The target was a bacterial NADH:ubiquinone oxidoreductase 30kDa subunit domain-containing protein.

Target sequence: MNRDELAKYLLDKFPDTLELLETGKAEPFFLLKKPDGLVEFCRAIRDDVELRMDYLCQMCGVDTGENFEVVYSVASVKKRYRFDFKFPLPYNKAEIDSVQTVWAGANWFERETWELYGINVRNHGNLTRFLLPDNWDQGFPMRKDWDAPDFKRLPEV

Starting minibinder sequence: GSRELLREAYGNPDLTDAEAARAVRRIDPEDVIEEPEYGRAFLKVLFRAARADPESQLLLRRYLRRYKRLYQ

Predicted structure:
Amino acid sequence: MNRDELAKYLLDKFPDTLELLETGKAEPFFLLKKPDGLVEFCRAIRDDVELRMDYLCQMCGVDTGENFEVVYSVASVKKRYRFDFKFPLPYNKAEIDSVQTVWAGANWFERETWELYGINVRNHGNLTRFLLPDNWDQGFPMRKDWDAPDFKRLPEV
Amino acid sequence: GSRELLREAYGNPDLTDAEAARAVRRIDPEDVIEEPEYGRAFLKVLFRAARADPESQLLLRRYLRRYKRLYQ
Repeated sequence: MNRDELAKYLLDKFPDTLELLETGKAEPFFLLKKPDGLVEFCRAIRDDVELRMDYLCQMCGVDTGENFEVVYSVASVKKRYRFDFKFPLPYNKAEIDSVQTVWAGANWFERETWELYGINVRNHGNLTRFLLPDNWDQGFPMRKDWDAPDFKRLPEV
Repeated sequence: GSRELLREAYGNPDLTDAEAARAVRRIDPEDVIEEPEYGRAFLKVLFRAARADPESQLLLRRYLRRYKRLYQ
């Protein structure tokens, strides 16, 4: 399937779950309308014989200033398909289900997302720091409300 | 120099993420990392920069590895 045929197939297969976003990007980009079904959706796109989405290319958090978003980029290595999807998370319910049971490679992306944003990952099993310094005690530095500037002047040297 | 540029960025209470990203490209990490106050300040400006663009995220990851080796 080409890009447009892939997007149509996904919308036809998941009509209550996906909404196509108009981004101008080369790959189809969707809103996942039912994020409580994240693991089931990920498993369905992996196991679909026409899709075979067997590779998680990237996962990352975003802080929009109004809510978090979590973005996934997935691919079929064999069929050479790729598409992205995202969903919002309220700040007061910033948690997702781990997709490690679908793609083992999710583990590292999920740890990084937690470490930098504080988005909890249910059923991950090993949410420990690996990127920030070991004694880090300054919260989640990729959040927009993280107070990075001290406003004190550095000494001249 | 790099320390002066860092003082200007870090001392700016109105610094935007985009301004942080531009500032970190003009600062040589080797000029700031070995002074503890400057090294910490650059890390804080880098987090702001990394929110703005992917290139700054790569710089942040490289700086964190170097920073951890030096201070941990």

All structures and binding effects here were predicted by computation, not measured.

## Candidate 1: E37K, K44G and K68A

In the binder's helix 3, Glu37 touched target Pro155, and Lys44 lay against target Trp146 and Ala148. Binder Lys68, in helix 4, touched target Leu132 and Pro133, hydrogen-bonded to the Leu132 backbone and formed a salt bridge with Asp134. With all three replaced, computed binding went down, so the starting design remained the running best. The candidate could not be placed reliably on the target. Losing Lys68's polar contacts may have mattered, as may putting glycine in a helix.

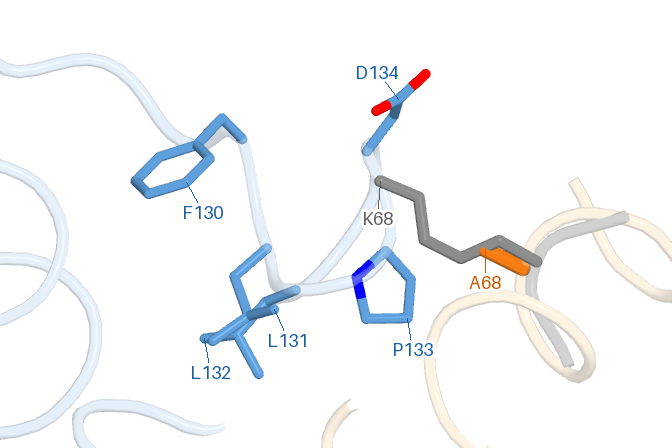
K68A overlaid on the earlier pose, with the old side chain gray, the new one orange and target residues Phe130 to Asp134 blue. These views use one predicted model apiece and draw its polar contacts as dashes; the text follows the consensus of the predictions, so the two can differ.

## Candidate 2: K44Y

Binder Lys44, beside target Trp146 and Ala148, became tyrosine. This was predicted to boost binding and was carried forward. The ring kept both neighbours, added target Trp136 and Pro149, and hydrogen-bonded to Gln138. A broad aromatic face probably suited this tryptophan-rich patch better than a flexible, charged chain.

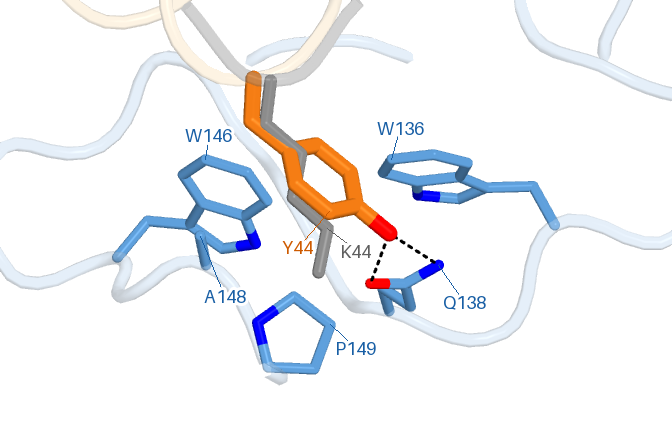
K44Y with target Trp136, Gln138, Trp146, Ala148 and Pro149.

## Candidate 3: G11I

Gly11, in the binder's helix 1, only grazed target Phe151. Isoleucine left computed binding essentially unchanged and was not kept. It found no lasting partner. Binder Tyr10 gained a hydrogen bond to the target's Phe151 backbone, while helix 1 lost contacts with target Leu154, Glu156 and Val157, so the changes may have cancelled.

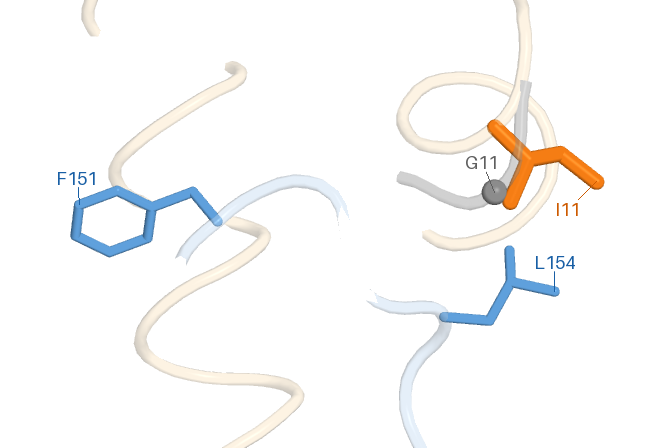
G11I with target Phe151 and Leu154.

## Candidate 4: L64N

Binder Leu64, in helix 4, rested on target Leu131 and Leu132. The asparagine candidate was expected to be a much weaker binder than the running best. No dependable bound arrangement emerged, but a polar amide would plausibly pay to shed its water against two leucine side chains that offer no hydrogen bonds in return.

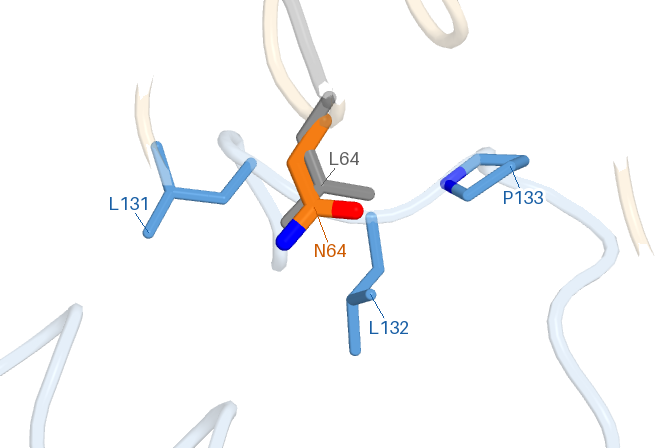
L64N with target Leu131, Leu132 and Pro133.

## Candidate 5: Y10I, T16S and Y67W

Binder Tyr10, in helix 1, touched target Lys152 and Leu154 and hydrogen-bonded to the Asp150 backbone. The binder's loop residue Thr16 had no stable contact, and its Tyr67, in helix 4, lay on target Pro133. The candidate greatly outperformed the running best in silico, and all three substitutions were kept.

Ile10 touched only target Lys152, Ser16 stayed unengaged and Trp67 still met target Pro133. Elsewhere, binder Arg7 and Ala41 gained hydrogen bonds to the target backbone at Pro155 and Phe151, respectively, and binder Arg40 reached Phe151, although some helix 1 packing disappeared. The interface may have settled into a better fit, but no single substitution could be credited.

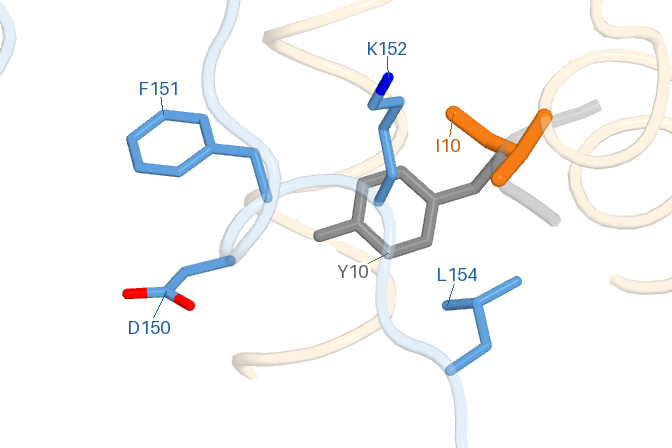
Y10I with target Asp150, Phe151, Lys152 and Leu154.

## Candidate 6: F47I

Phe47, in the binder's helix 3, sat among target Leu132, Trp136, Pro141 and Trp146. With isoleucine there, computed binding went down sharply. Ile47 reached only Pro141 and Trp146, and binder Ala41 lost its backbone hydrogen bond. The shorter, branched side chain probably underfilled the pocket, a loss that new hydrogen bonds elsewhere did not offset.

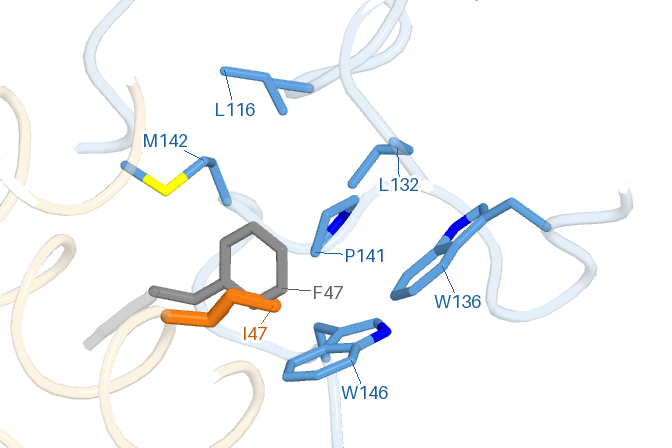
F47I with target Leu132, Trp136, Pro141 and Trp146.

## Candidate 7: R61M

Binder Arg61, in helix 4, formed a salt bridge with target Glu112 and leaned on Leu131. Methionine was expected to reduce affinity relative to the running best. It preserved the Leu131 contact but could not pair with the glutamate, suggesting that the charge contributed something packing alone did not.

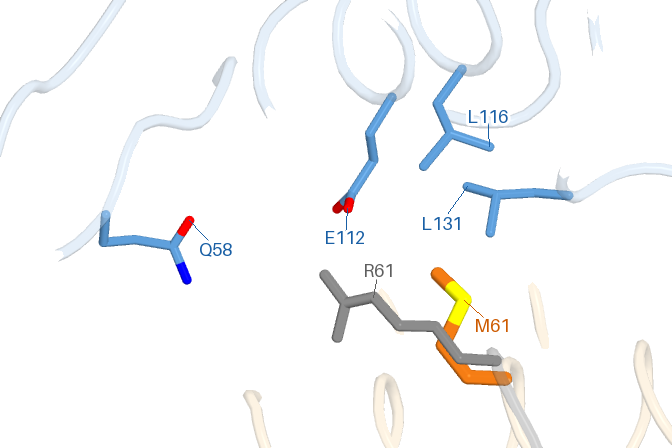
R61M with target Gln58, Glu112, Leu116 and Leu131.

## Candidate 8: R7W, A50M and L64W

Binder Arg7, in helix 1, touched target Leu154 and hydrogen-bonded to the Pro155 backbone. Binder Ala50, in helix 3, met target Met142, while binder Leu64 lay against target Leu131 and Pro133. Together, the substitutions were predicted to diminish binding severely. The modelled complex was too uncertain for contacts to be read. Bulkier side chains may have crowded the interface, though their separate effects remained unknown.

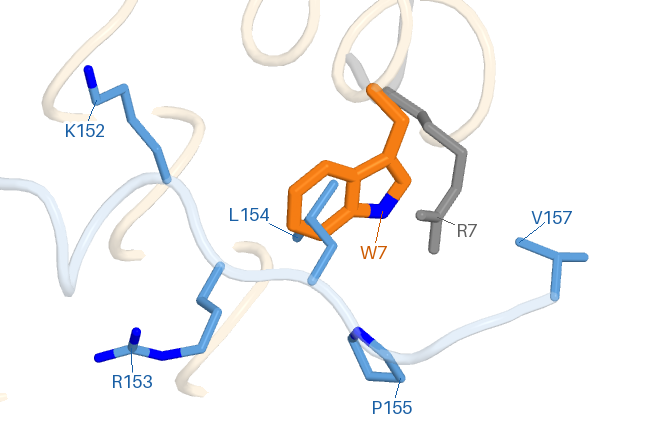
R7W overlaid on the earlier pose, with target Lys152, Arg153, Leu154, Pro155 and Val157.

## Candidate 9: I10V, Y38W and K68Y

Binder Ile10 touched target Lys152, and binder Tyr38, in helix 3, covered target Leu154 and Pro155. Binder Lys68 held the target's Leu132 backbone and Asp134. This candidate underperformed the running best in silico by a wide margin.

Val10 and Trp38 retained their predecessors' partners, with Val10 adding target Leu154. Tyr68 merely rested on target Pro133, and binder Gln72 also let go of Asp134. The lost polar contacts offered a plausible explanation, without ruling out a cost from the other two substitutions.

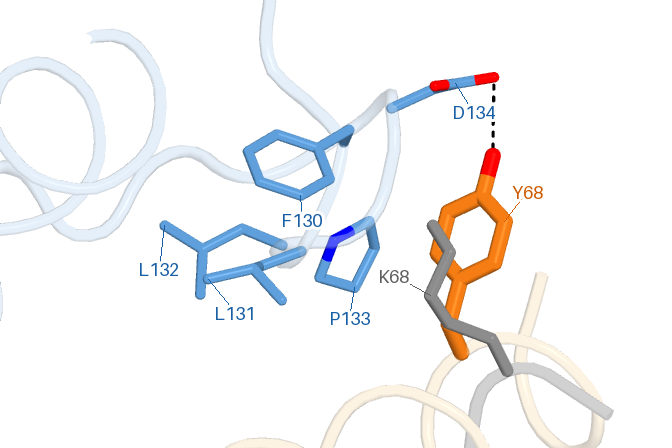
K68Y with the target stretch from Phe130 to Asp134.

## Candidate 10: Q57R

Gln57, in the binder's helix 4, had no persistent target contact. Arginine was expected to enhance affinity, and this candidate became the running best. Arg57 hydrogen-bonded to the backbone of target Gly61 and to Tyr117, against which it also packed. Binder Lys68 gained packing on target Leu132, while binder Trp67 left Pro133. The longer side chain apparently reached partners that glutamine could not.

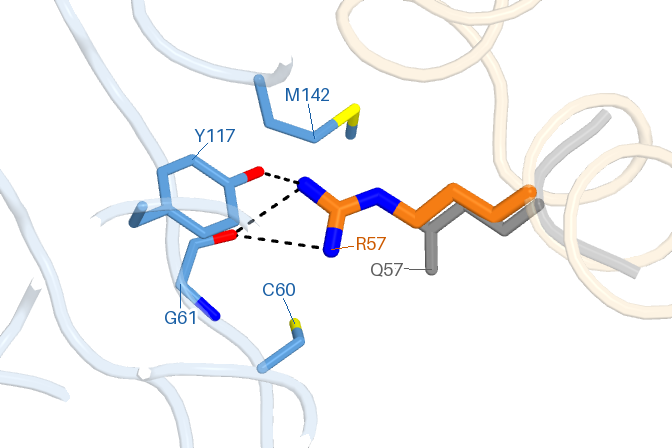
Q57R with target Cys60, Gly61, Tyr117 and Met142.

## Candidate 11: F47Y

Binder Phe47 was now surrounded by target Leu132, Trp136, Pro141, Met142 and Trp146. Tyrosine, which adds a hydroxyl, was predicted to diminish binding greatly. The ring kept all those neighbours except Met142, but binder Arg61 lost target Leu131, and binder Lys68 lost Pro133 and its Asp134 salt bridge. Accommodating a polar tip in this hydrophobic pocket may have shifted helix 4.

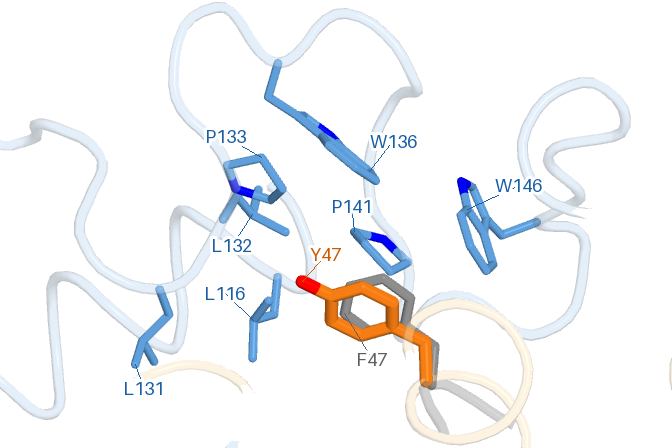
F47Y with target Leu116, Leu132, Trp136, Pro141 and Trp146.

## Candidate 12: Y38L, Y44Q and F47M

Three aromatics in the binder's helix 3 changed together. Tyr38 had covered target Leu154 and Pro155, and Phe47 had filled its pocket. Tyr44 by now touched target Trp146, Phe151 and Lys152 and hydrogen-bonded to Asp147. Computed binding fell far below that of the running best, and no trustworthy placement was found. Removing so much ring surface probably undermined the hydrophobic centre of the interface.

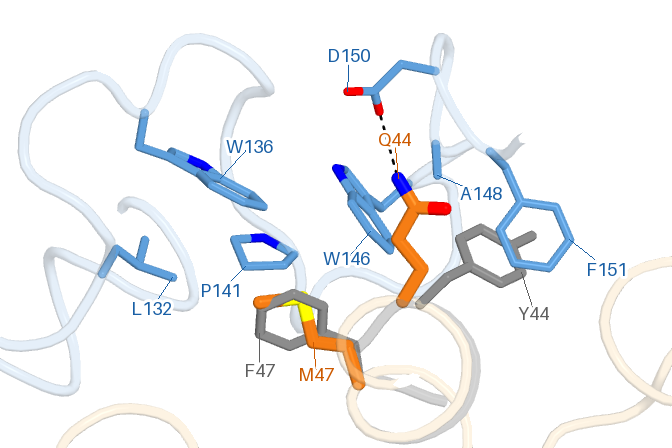
Y44Q and F47M with target Leu132, Trp136, Pro141, Trp146 and Phe151.

## Candidate 13: K68M

Binder Lys68 hydrogen-bonded to the target backbone at Phe130 and Leu132, lay along Leu132 and Pro133, and paired with Asp134. The methionine candidate was expected to be a weaker binder than the running best. It kept the packing but none of the polar interactions, pointing to the lysine's charged tip as the useful feature.

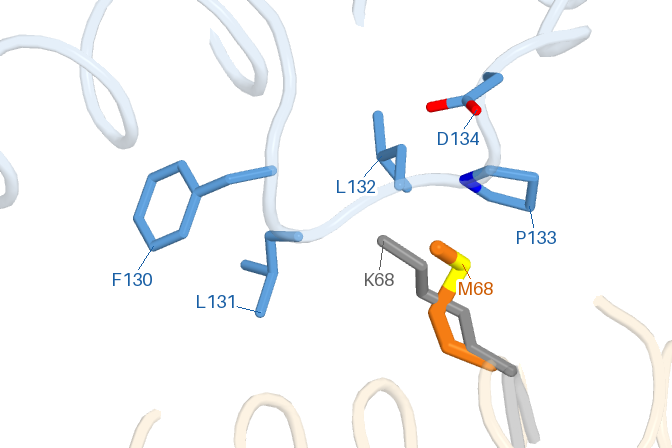
K68M with target Phe130, Leu132, Pro133 and Asp134.

## Candidate 14: A41I

Binder Ala41, in helix 3, touched target Leu154 and shared a backbone-to-backbone hydrogen bond with Phe151. Isoleucine underperformed in silico. It contacted target Lys152 and Leu154, but the backbone bond vanished, as did the bond from binder Tyr44 to target Asp147. Despite some new packing nearby, the extra bulk probably kept the target backbone from approaching closely.

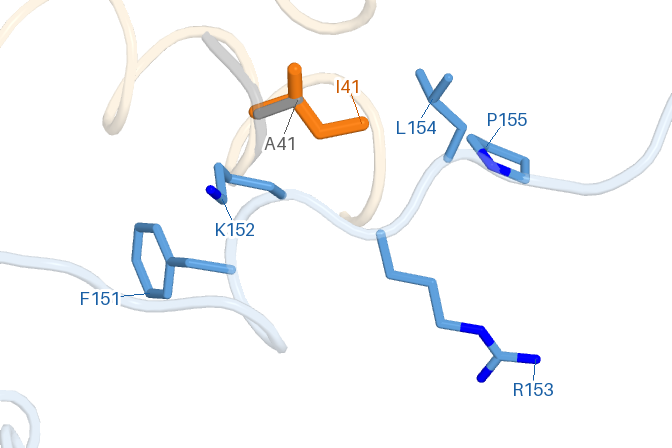
A41I with the target stretch from Phe151 to Pro155.

## Candidate 15: R7P

Binder Arg7 lay against target Leu154 and Val157 and hydrogen-bonded to the Pro155 backbone. Proline was expected to reduce affinity substantially. Only the Leu154 contact survived at this position. Besides lacking arginine's reach, proline has no backbone amide hydrogen and may have distorted helix 1.

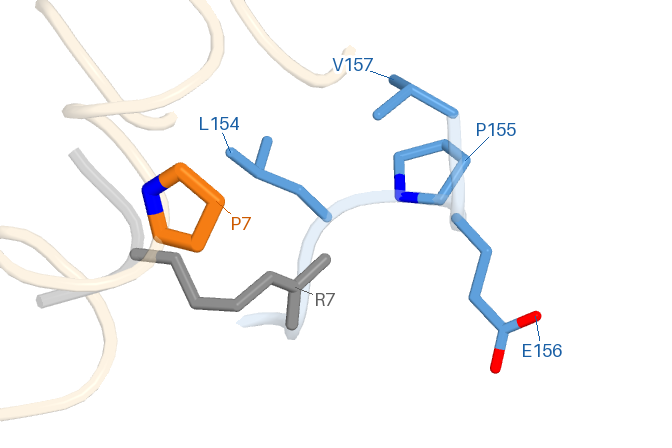
R7P with target Leu154, Pro155, Glu156 and Val157.

## Candidate 16: R7V, Y44V and Q72Y

Binder Arg7 engaged target Leu154, Pro155 and Val157, and binder Tyr44 engaged target Trp146, Asp147, Phe151 and Lys152. The binder's terminal Gln72 touched target Pro133 and Asp134, hydrogen-bonding to the latter's backbone. Computed binding went down steeply against the running best.

Val7 kept only Leu154, Val44 kept its packing without the Asp147 bond, and Tyr72 lay on target Pro133 and Asn135. Binder Lys68 also lost its Leu132 hydrogen bond and Asp134 salt bridge. The combined loss of polar contacts was a likely cause.

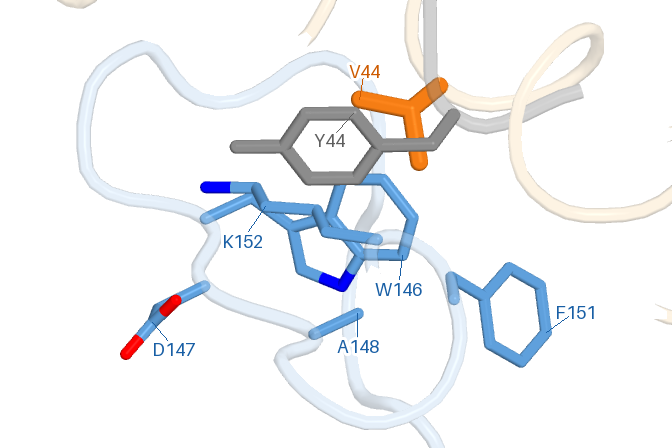
Y44V with target Trp146, Asp147, Phe151 and Lys152.

## The overall best and its lessons

Candidate 10 was the overall best, carrying Y10I, T16S, K44Y, Q57R and Y67W. It was expected to be a much stronger binder than the starting design, and its interface was modelled with confidence.

Final sequence: GSRELLREAIGNPDLSDAEAARAVRRIDPEDVIEEPEYGRAFLYVLFRAARADPESRLLLRRYLRRWKRLYQ

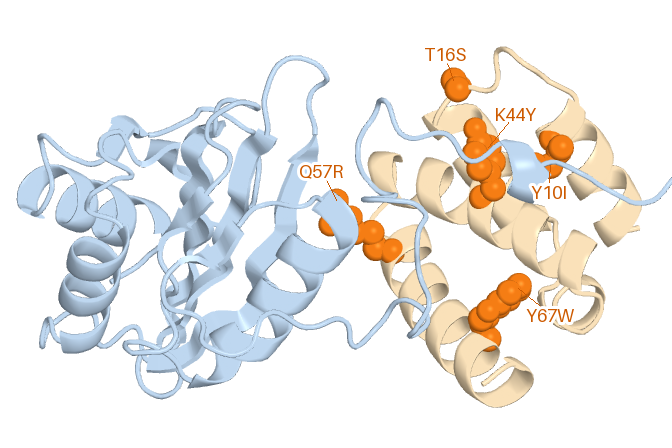
The final complex, with the target pale blue, the binder pale orange and side chains that differ from the start as orange spheres.

The predictions favored an aromatic centre on binder helix 3. Position 47 did best with phenylalanine in the pocket around target Trp136, Pro141 and Trp146, and position 44 did better with tyrosine than lysine. A small alanine suited binder position 41 beside the target's Phe151 backbone, and leucine suited position 64 against target Leu131.

Around that centre, they favored long, positively charged binder side chains with specific target partners: Arg57 for Gly61 and Tyr117, Arg61 for Glu112, Lys68 for Asp134 and the nearby backbone, and Arg7 for the Pro155 backbone. Binder Ile10, Ser16 and Trp67 were supported only as a group.

The predictions argued against shrinking or hydroxylating the binder's Phe47, adding bulk at 41, placing a polar amide at 64 or proline at 7, and trading the charged tips at 61 and 68 for hydrophobic packing alone.